# A minibinder against a clostridial L7Ae-like protein

Our target was the 50S ribosomal protein L7ae-like protein from Clostridia, and our starting design was an 84-residue minibinder. All the structures and effects you will meet here came from a computer model's predictions, not from measurements.

The target sequence: MLFYNSLQRRVLMKLEELAKVQITVGTKSLMRRLNADEVQEVFLADDADLYLKQKVTTLCDERNVPVNKVRSMQELGQACGVKVDTAAVGVLK

The starting binder: MLSKEERKEFLKRIEELLKQSPDPQDKKTAKTIVAELDDPDDIDDFYEEFAKFKAENSKNPKRKEIWKKVYELIKKYREKAKKQ

Predicted starting complex, target first:
């Protein structure tokens, strides 16, 4: 019997690693890239609008894209090197 | 097509409306919406549908009225952006 869930989980990237990879910034652009199957991991701010968070997590679940939750939009924006609070970021394949 | 000045004024009006919201979350959301709408080539309906949803589902009358106005502004912005 295989424990497929616990043995097959991907290792999530650390927040500071976002500066080293290609990303898409913003919930609208992220949803577009998810639908195009271009996203390997999502960072989602916990204090973002609830309905936006639900749209992102639903699509990520459908697409088997891991979601790494970040405490705040301010923290996520800073990690991306932008001066604007950021709700969601996608790491591009 | 909107001029650069018209686009900035439109986005400023959206942010000003959401600053009036009784829900402090809407003030935070305003900055992210405005940043993503500042793209003259993007005609996606994502934030138009989001604003419509917030207007339909907000229970506070002032918040509902604010989101209705935001929805109408985004709709106008998208319609003008589609014209050449």
């Amino acid at each position: 019997m295989l424990f497929y869930n616990s043995l097959q989980r991907r290792v999530l990237m650390k927040l500071e690693e976002l500066a080293k990879v290609q990303i898409t910034v913003g919930t609208k652009s992220l949803m577009r890239r998810l639908n195009a199957d271009e996203v390997q991991e999502v960072f989602l701010a916990d204090d973002a609008d609830l309905y936006l968070k639900q749209k992102v997590t639903t699509l990520c679940d459908e697409r088997n894209v891991p979601v790494n939750k970040v405490r705040s939009m301010q923290e996520l924006g800073q990690a991306c090197g932008v001066k604007v609070d950021t709700a969601a970021v996608g790491v591009l394949k | 097509m909107l001029s650069k000045e018209e686009r900035k004024e439109f986005l400023k009006r959206i942010e000003e409306l959401l600053k009036q919201s009784p829900d402090p979350q809407d003030k935070k959301t305003a900055k992210t919406i405005v940043a993503e709408l500042d793209d003259p080539d993007d005609i996606d309906d994502f934030y138009e549908e989001f604003a419509k949803f917030k207007a339909e589902n907000s229970k506070n009358p002032k918040r509902k009225e604010i989101w209705k106005k935001v929805y109408e502004l985004i709709k106008k912005y998208r319609e003008k952006a589609k014209k050449q």

The binder met the target with its helices 2 and 3 and the loop between them. From helix 2, Glu36 hydrogen-bonded to the backbone of target Thr27, Lys28 and Ser29, while Gln25 and the binder's own Lys28 reached target Asp47. Binder Asp42, Asp44, Phe46 and Tyr47 gathered around the target's Lys28. Farther along helix 3, Phe50, Phe53 and Lys54 faced the patch formed by target Asp49, Tyr51 and Leu52.

Each variant carried one substitution in the binder and was compared with the running best, initially this design.

## Helix 2 and the surroundings of target Lys28

We began with Glu36 to Gln, and the modelled interaction became far weaker. Glutamine still hydrogen-bonded to the backbone of target Thr27 and Lys28, but traded Ser29 for Val25, and binder Phe46 lost touch with target Lys55. Exposed backbone NH groups near the start of a helix generally welcome a negative charge, so losing that charge may have mattered even though the shape hardly changed.

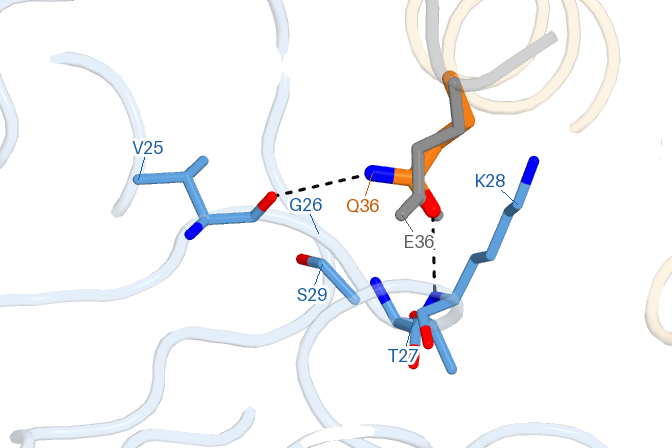
Glu36 to Gln beside target Val25 through Ser29, with the old side chain gray, the new one orange and the target's residues blue. Only one of the repeated predictions is pictured each time, with dashes for its possible hydrogen bonds; only those that persist from model to model count as bonds in the text.

Thr32 to Asn, also in helix 2, left the modelled interaction about the same. Threonine had only grazed target Met73, Asp85 and Ala87. Asparagine found a hydrogen bond to the backbone of Asp85, but perhaps that merely repaid the cost of taking a polar group away from water.

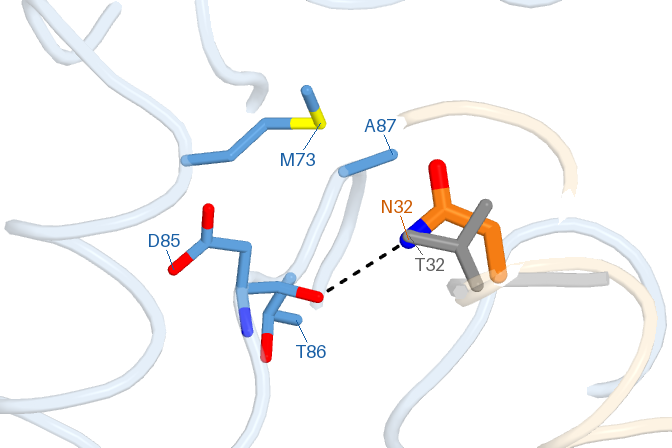
Thr32 to Asn with target Met73, Asp85, Thr86 and Ala87.

In the loop, Asp44 to Ile weakened the modelled interaction greatly. Aspartate had rested against target Lys28, a natural neighbour for an acid. With isoleucine the binder could not be placed reliably, so we can only infer that this positive surroundings needed the charge.

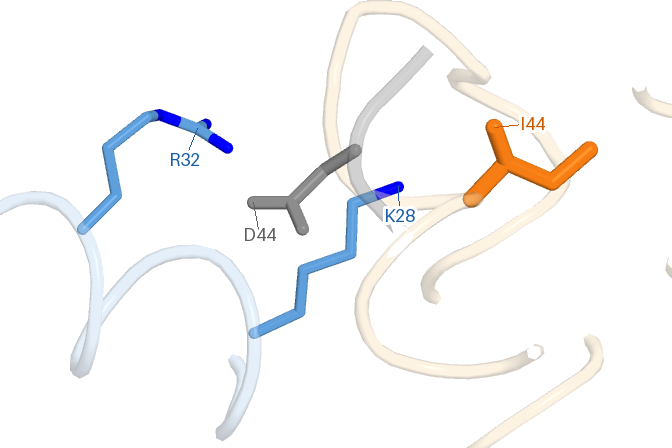
Asp44 to Ile near target Lys28 and Arg32, with the variant laid onto the earlier design's pose.

Tyr47 to Ala also made the modelled interaction much weaker. The ring, on helix 3, had lain against target Lys28, whose long hydrocarbon stem suits an aromatic partner. Alanine presumably could not cover it, and no trustworthy arrangement of the complex emerged.

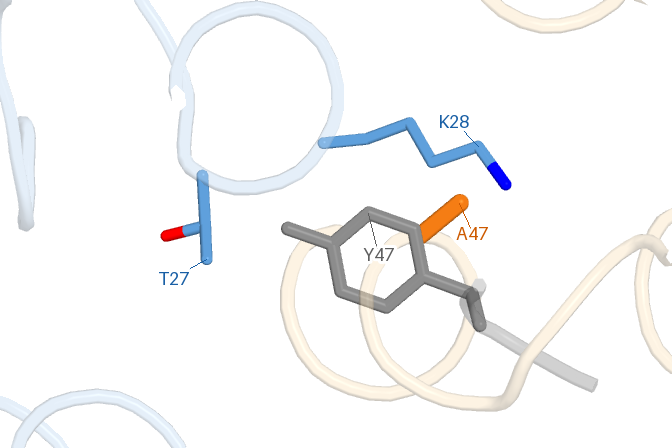
Tyr47 to Ala beside target Thr27 and Lys28.

With Glu36 to Val, the modelled interaction fell sharply, and the binder's position became uncertain. Valine's short, nonpolar side chain cannot accept the hydrogen bonds that glutamate had received from the target backbone.

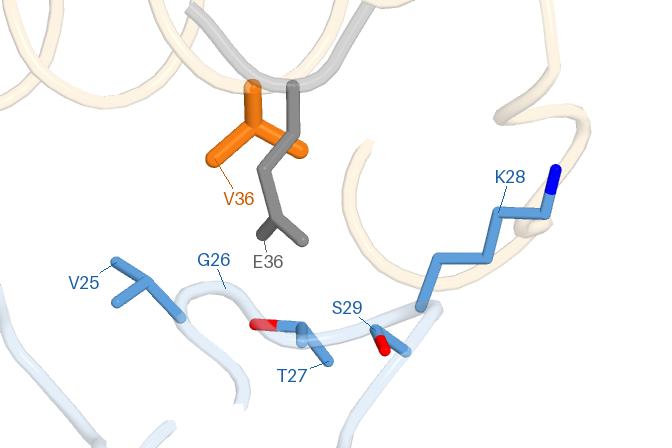
Glu36 to Val alongside target Val25 through Ser29.

## Helix 3, the Tyr51 patch and the nearby charges

Phe50 to Leu made little difference to the modelled interaction. Phenylalanine had spanned target Asp49, Tyr51 and Leu52, whereas leucine held only Tyr51. Elsewhere, binder Thr29 gained a hydrogen bond to target Asp49, and binder Glu36 gained one to Thr27 while losing Ser29. Gains and losses may have cancelled.

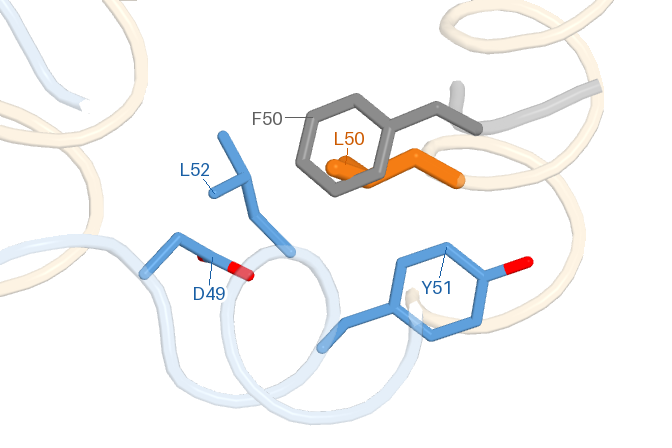
Phe50 to Leu against target Asp49, Tyr51 and Leu52.

Glu36 to Lys gave a far weaker modelled interaction, with no dependable placement of the binder. A positive hydrogen-bond donor had replaced a negative acceptor, which would be expected to suit neither the backbone NH groups nor the neighbouring target Lys28.

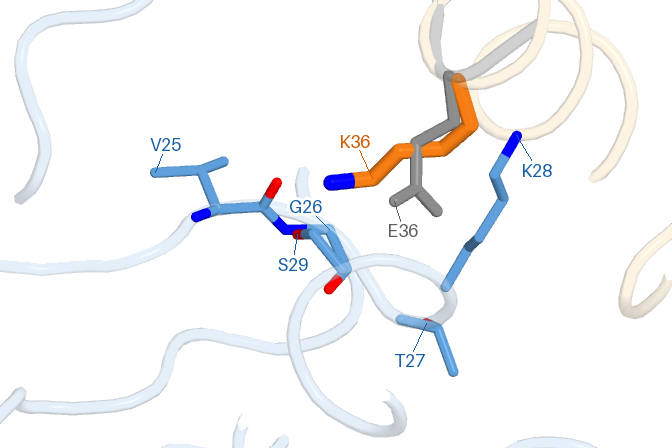
Glu36 to Lys near target Val25 through Ser29, with the variant laid onto the earlier design's pose.

After Phe50 to Ile, the modelled interaction was essentially unchanged. Isoleucine kept target Tyr51 and Leu52, gave up Asp49 and reached Lys55. Binder Thr29 again bonded to target Asp49, while binder Gln25 let go of target Asp47. Evidently this position did not require an aromatic ring.

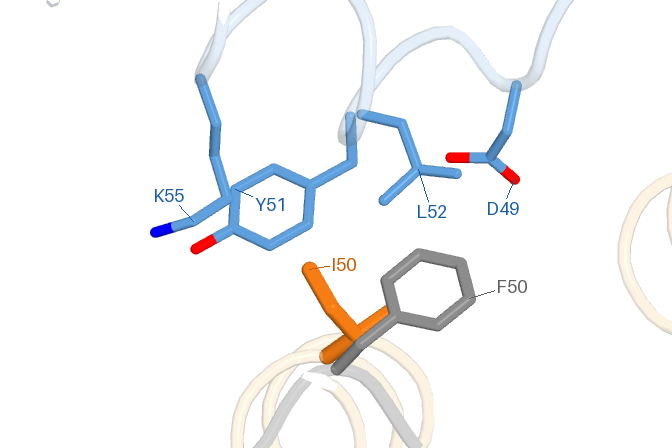
Phe50 to Ile with target Asp49, Tyr51, Leu52 and Lys55.

Lys54 to Glu left the modelled interaction much weaker. Lysine had formed a salt bridge with target Asp49, and glutamate would turn that attraction into repulsion. That is the likely explanation, although the variant's pose was too uncertain to inspect.

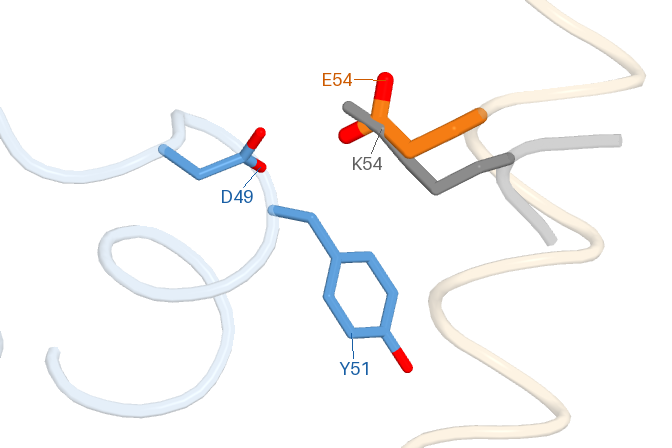
Lys54 to Glu near target Asp49 and Tyr51.

Tyr47 to Gln weakened the modelled interaction severely, and again the complex was poorly defined. Glutamine is longer than alanine and can hydrogen-bond, yet it too failed to replace tyrosine. Both results suggested that target Lys28 favored a broad ring beside it.

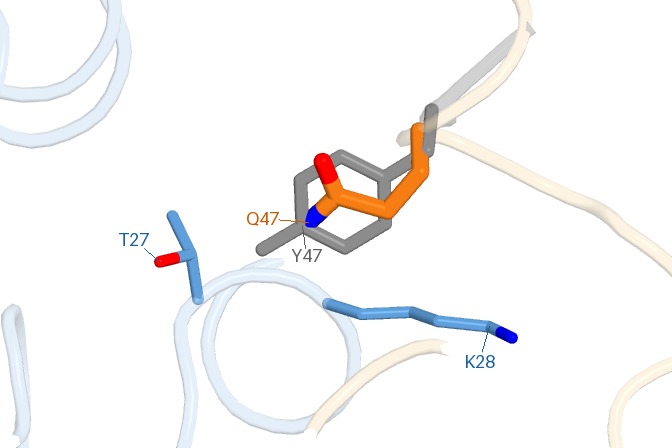
Tyr47 to Gln beside target Thr27 and Lys28.

Phe50 to Met made the modelled interaction stronger, and this variant became the running best. Methionine kept phenylalanine's contacts with target Asp49, Tyr51 and Leu52, while binder Thr29 bonded to Asp49 and binder Glu36 to Thr27. Those new bonds had also appeared with leucine and isoleucine, so they were not the whole explanation. Plausibly, the flexible, unbranched chain allowed them while still covering the entire patch.

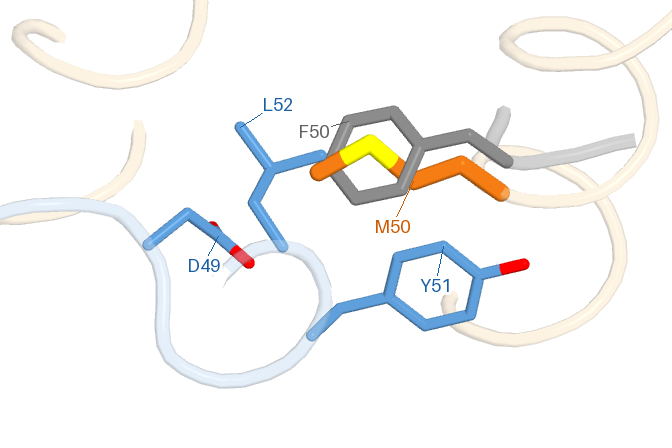
Phe50 to Met against target Asp49, Tyr51 and Leu52.

From that design, Met50 to Asn gave a far weaker modelled interaction. Asparagine hydrogen-bonded to target Asp49 and touched Tyr51, but lost Leu52. Binder Phe46 and Tyr47 also came away from target Lys28, and binder Asp44 lost a salt bridge it had there in the running best. A hydrogen bond was apparently poor compensation for a sizeable hydrophobic side chain.

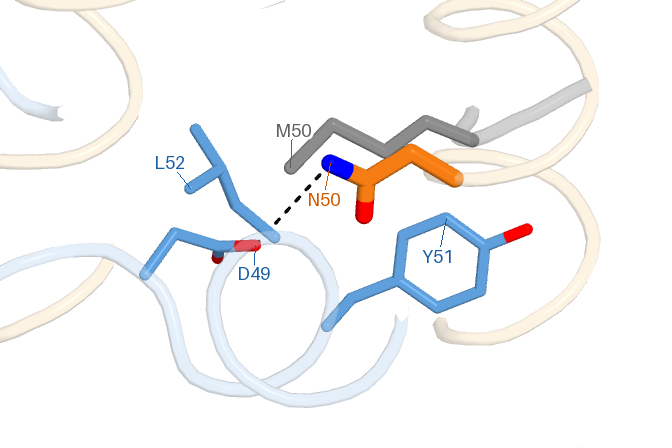
Met50 to Asn with target Asp49, Tyr51 and Leu52.

The modelled interaction held about level with Phe53 to Gln. Glutamine leaned on target Tyr51 as phenylalanine had, suggesting that this contact did not depend on a ring. We continued with Phe53.

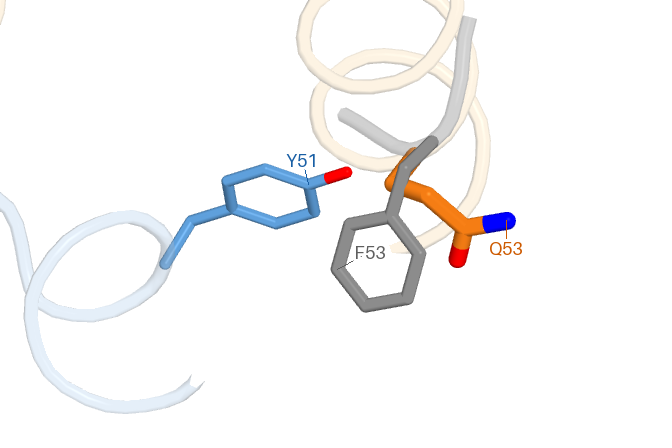
Phe53 to Gln beside target Tyr51.

## Helix 2, the loop and the edges of the interface

Glu36 to Phe greatly weakened the modelled interaction. The ring settled against target Val25 and Gly26, but the hydrogen bonds to Thr27 and Lys28 were gone, and neighbouring contacts loosened. Like glutamine, valine and lysine, it lacked the carboxylate that this stretch of backbone seemed to need.

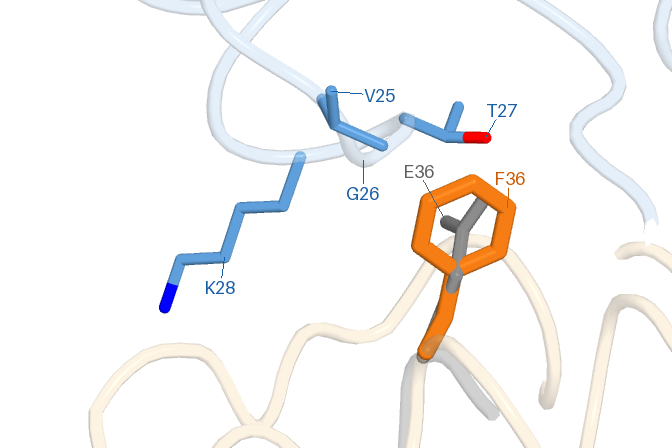
Glu36 to Phe alongside target Val25, Gly26, Thr27 and Lys28.

Thr32 to Val strengthened the modelled interaction, making a new running best that also retained Met50. Threonine had by now been touching target Leu52, and valine lay against Met73 instead. Swapping a hydroxyl for a methyl probably suited that greasy neighbour. The gain came although binder Glu36 lost its extra hydrogen bond to target Thr27 and binder Asp44 its salt bridge with target Lys28.

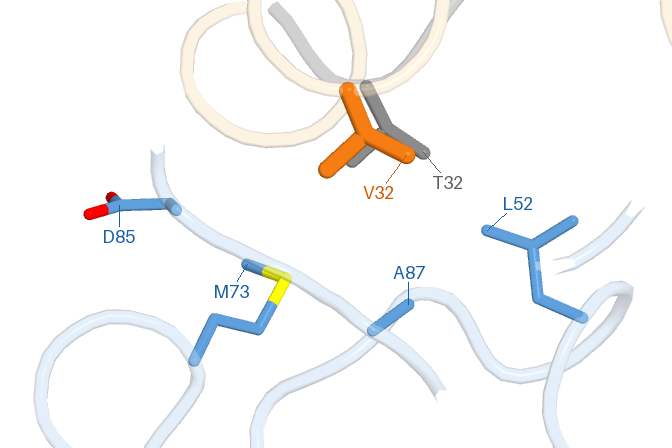
Thr32 to Val among target Leu52, Met73, Asp85 and Ala87.

With Asp44 to Gln, the modelled interaction became much weaker. In the running best, aspartate touched target Lys28 and formed a salt bridge with Arg32. Glutamine stayed by Lys28 and bonded to its backbone, but the salt bridge vanished, as did the bond from binder Thr29 to target Asp49. Polarity without charge was seemingly not enough.

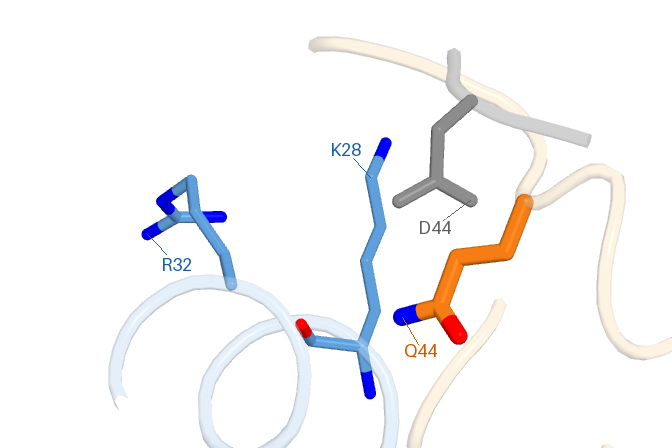
Asp44 to Gln near target Lys28 and Arg32.

Leu37 to Val, in helix 2, made the modelled interaction weaker. Leucine had only brushed target Lys28, and valine made no consistent contact, while binder Glu36 actually regained its extra bond to target Thr27. The contacts did not explain the loss, though valine is generally less comfortable in a helix.

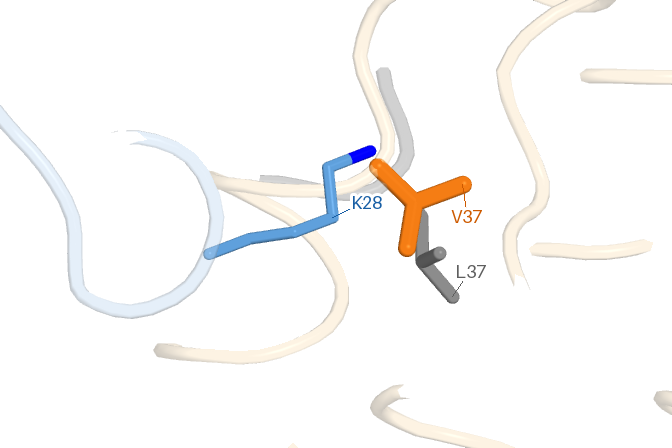
Leu37 to Val near target Lys28.

Phe53 to Tyr left the modelled interaction much as it was. Either ring rested against target Tyr51, and the added hydroxyl found no evident partner. We kept the phenylalanine.

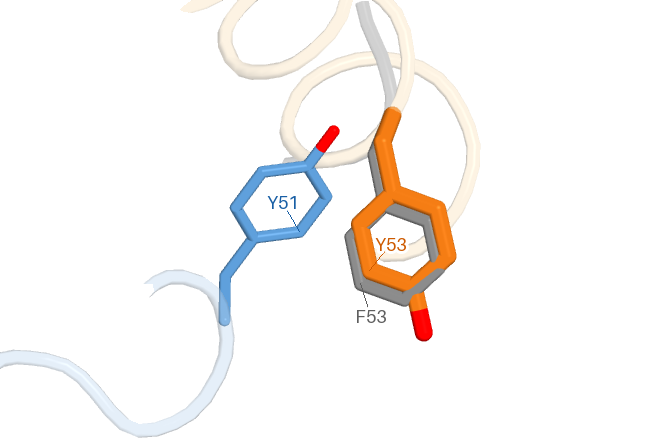
Phe53 to Tyr beside target Tyr51.

Asp44 to Ile, now alongside Val32 and Met50, again produced a far weaker modelled interaction. Isoleucine kept neither aspartate's contact with target Lys28 nor its salt bridge with Arg32. Binder Ile43 met target Lys28 instead, while binder Glu36, Phe46 and Tyr47 lost their hold on it. Removing the acid appeared to unsettle the whole cluster.

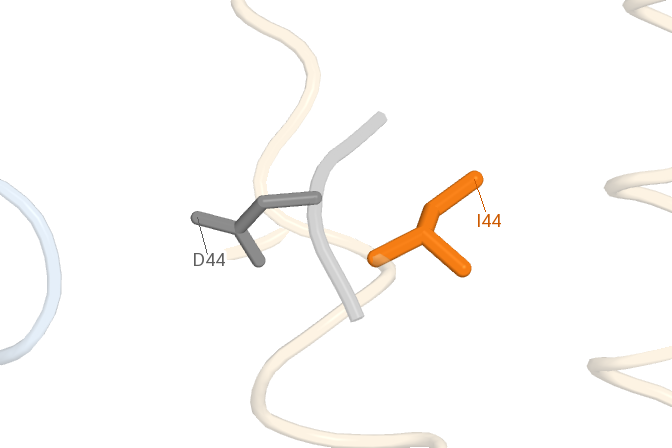
Asp44 to Ile, with the old binder laid onto the new pose and no target residue close enough to be drawn.

## The interface as a whole

The overall best design carried Phe50 to Met and Thr32 to Val. Its modelled interaction was far stronger than that of the starting design, and its interface was predicted with confidence.

Its sequence: MLSKEERKEFLKRIEELLKQSPDPQDKKTAKVIVAELDDPDDIDDFYEEMAKFKAENSKNPKRKEIWKKVYELIKKYREKAKKQ

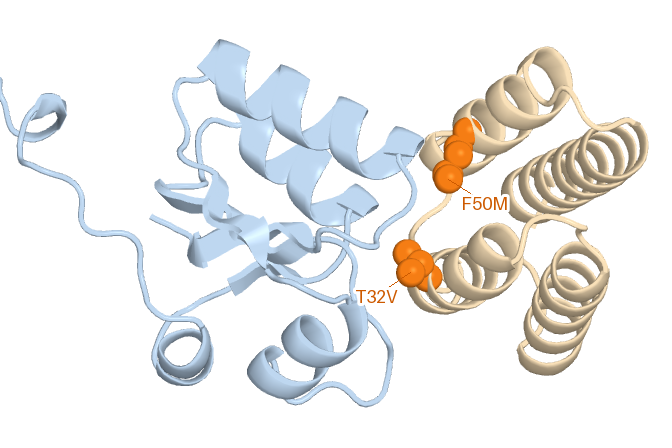
The whole final complex, with the target pale blue, the binder pale orange and the side chains that differ from the start as orange spheres.

So what does this target want? Around its Thr27, Lys28 and Arg32, the predictions favored acids and a ring: binder Glu36 to accept backbone hydrogen bonds, Asp44 to meet the positive side chains, and Tyr47 to lie along target Lys28. Binder Asp42 and Phe46 belonged to the same cluster but were never varied.

At the target's Asp49, Tyr51 and Leu52, the predictions favored a hydrophobic binder residue at position 50, with methionine the best of those tried, and a positive Lys54 opposite Asp49. Near target Met73, they favored a small nonpolar valine at binder position 32. Position 53 was tolerant, accepting phenylalanine, tyrosine or glutamine.

The changes to avoid, by these predictions, were removing the acid at 36 or 44, reversing the charge at 54, losing the ring at 47, placing a short polar residue at 50, and trimming Leu37 to valine.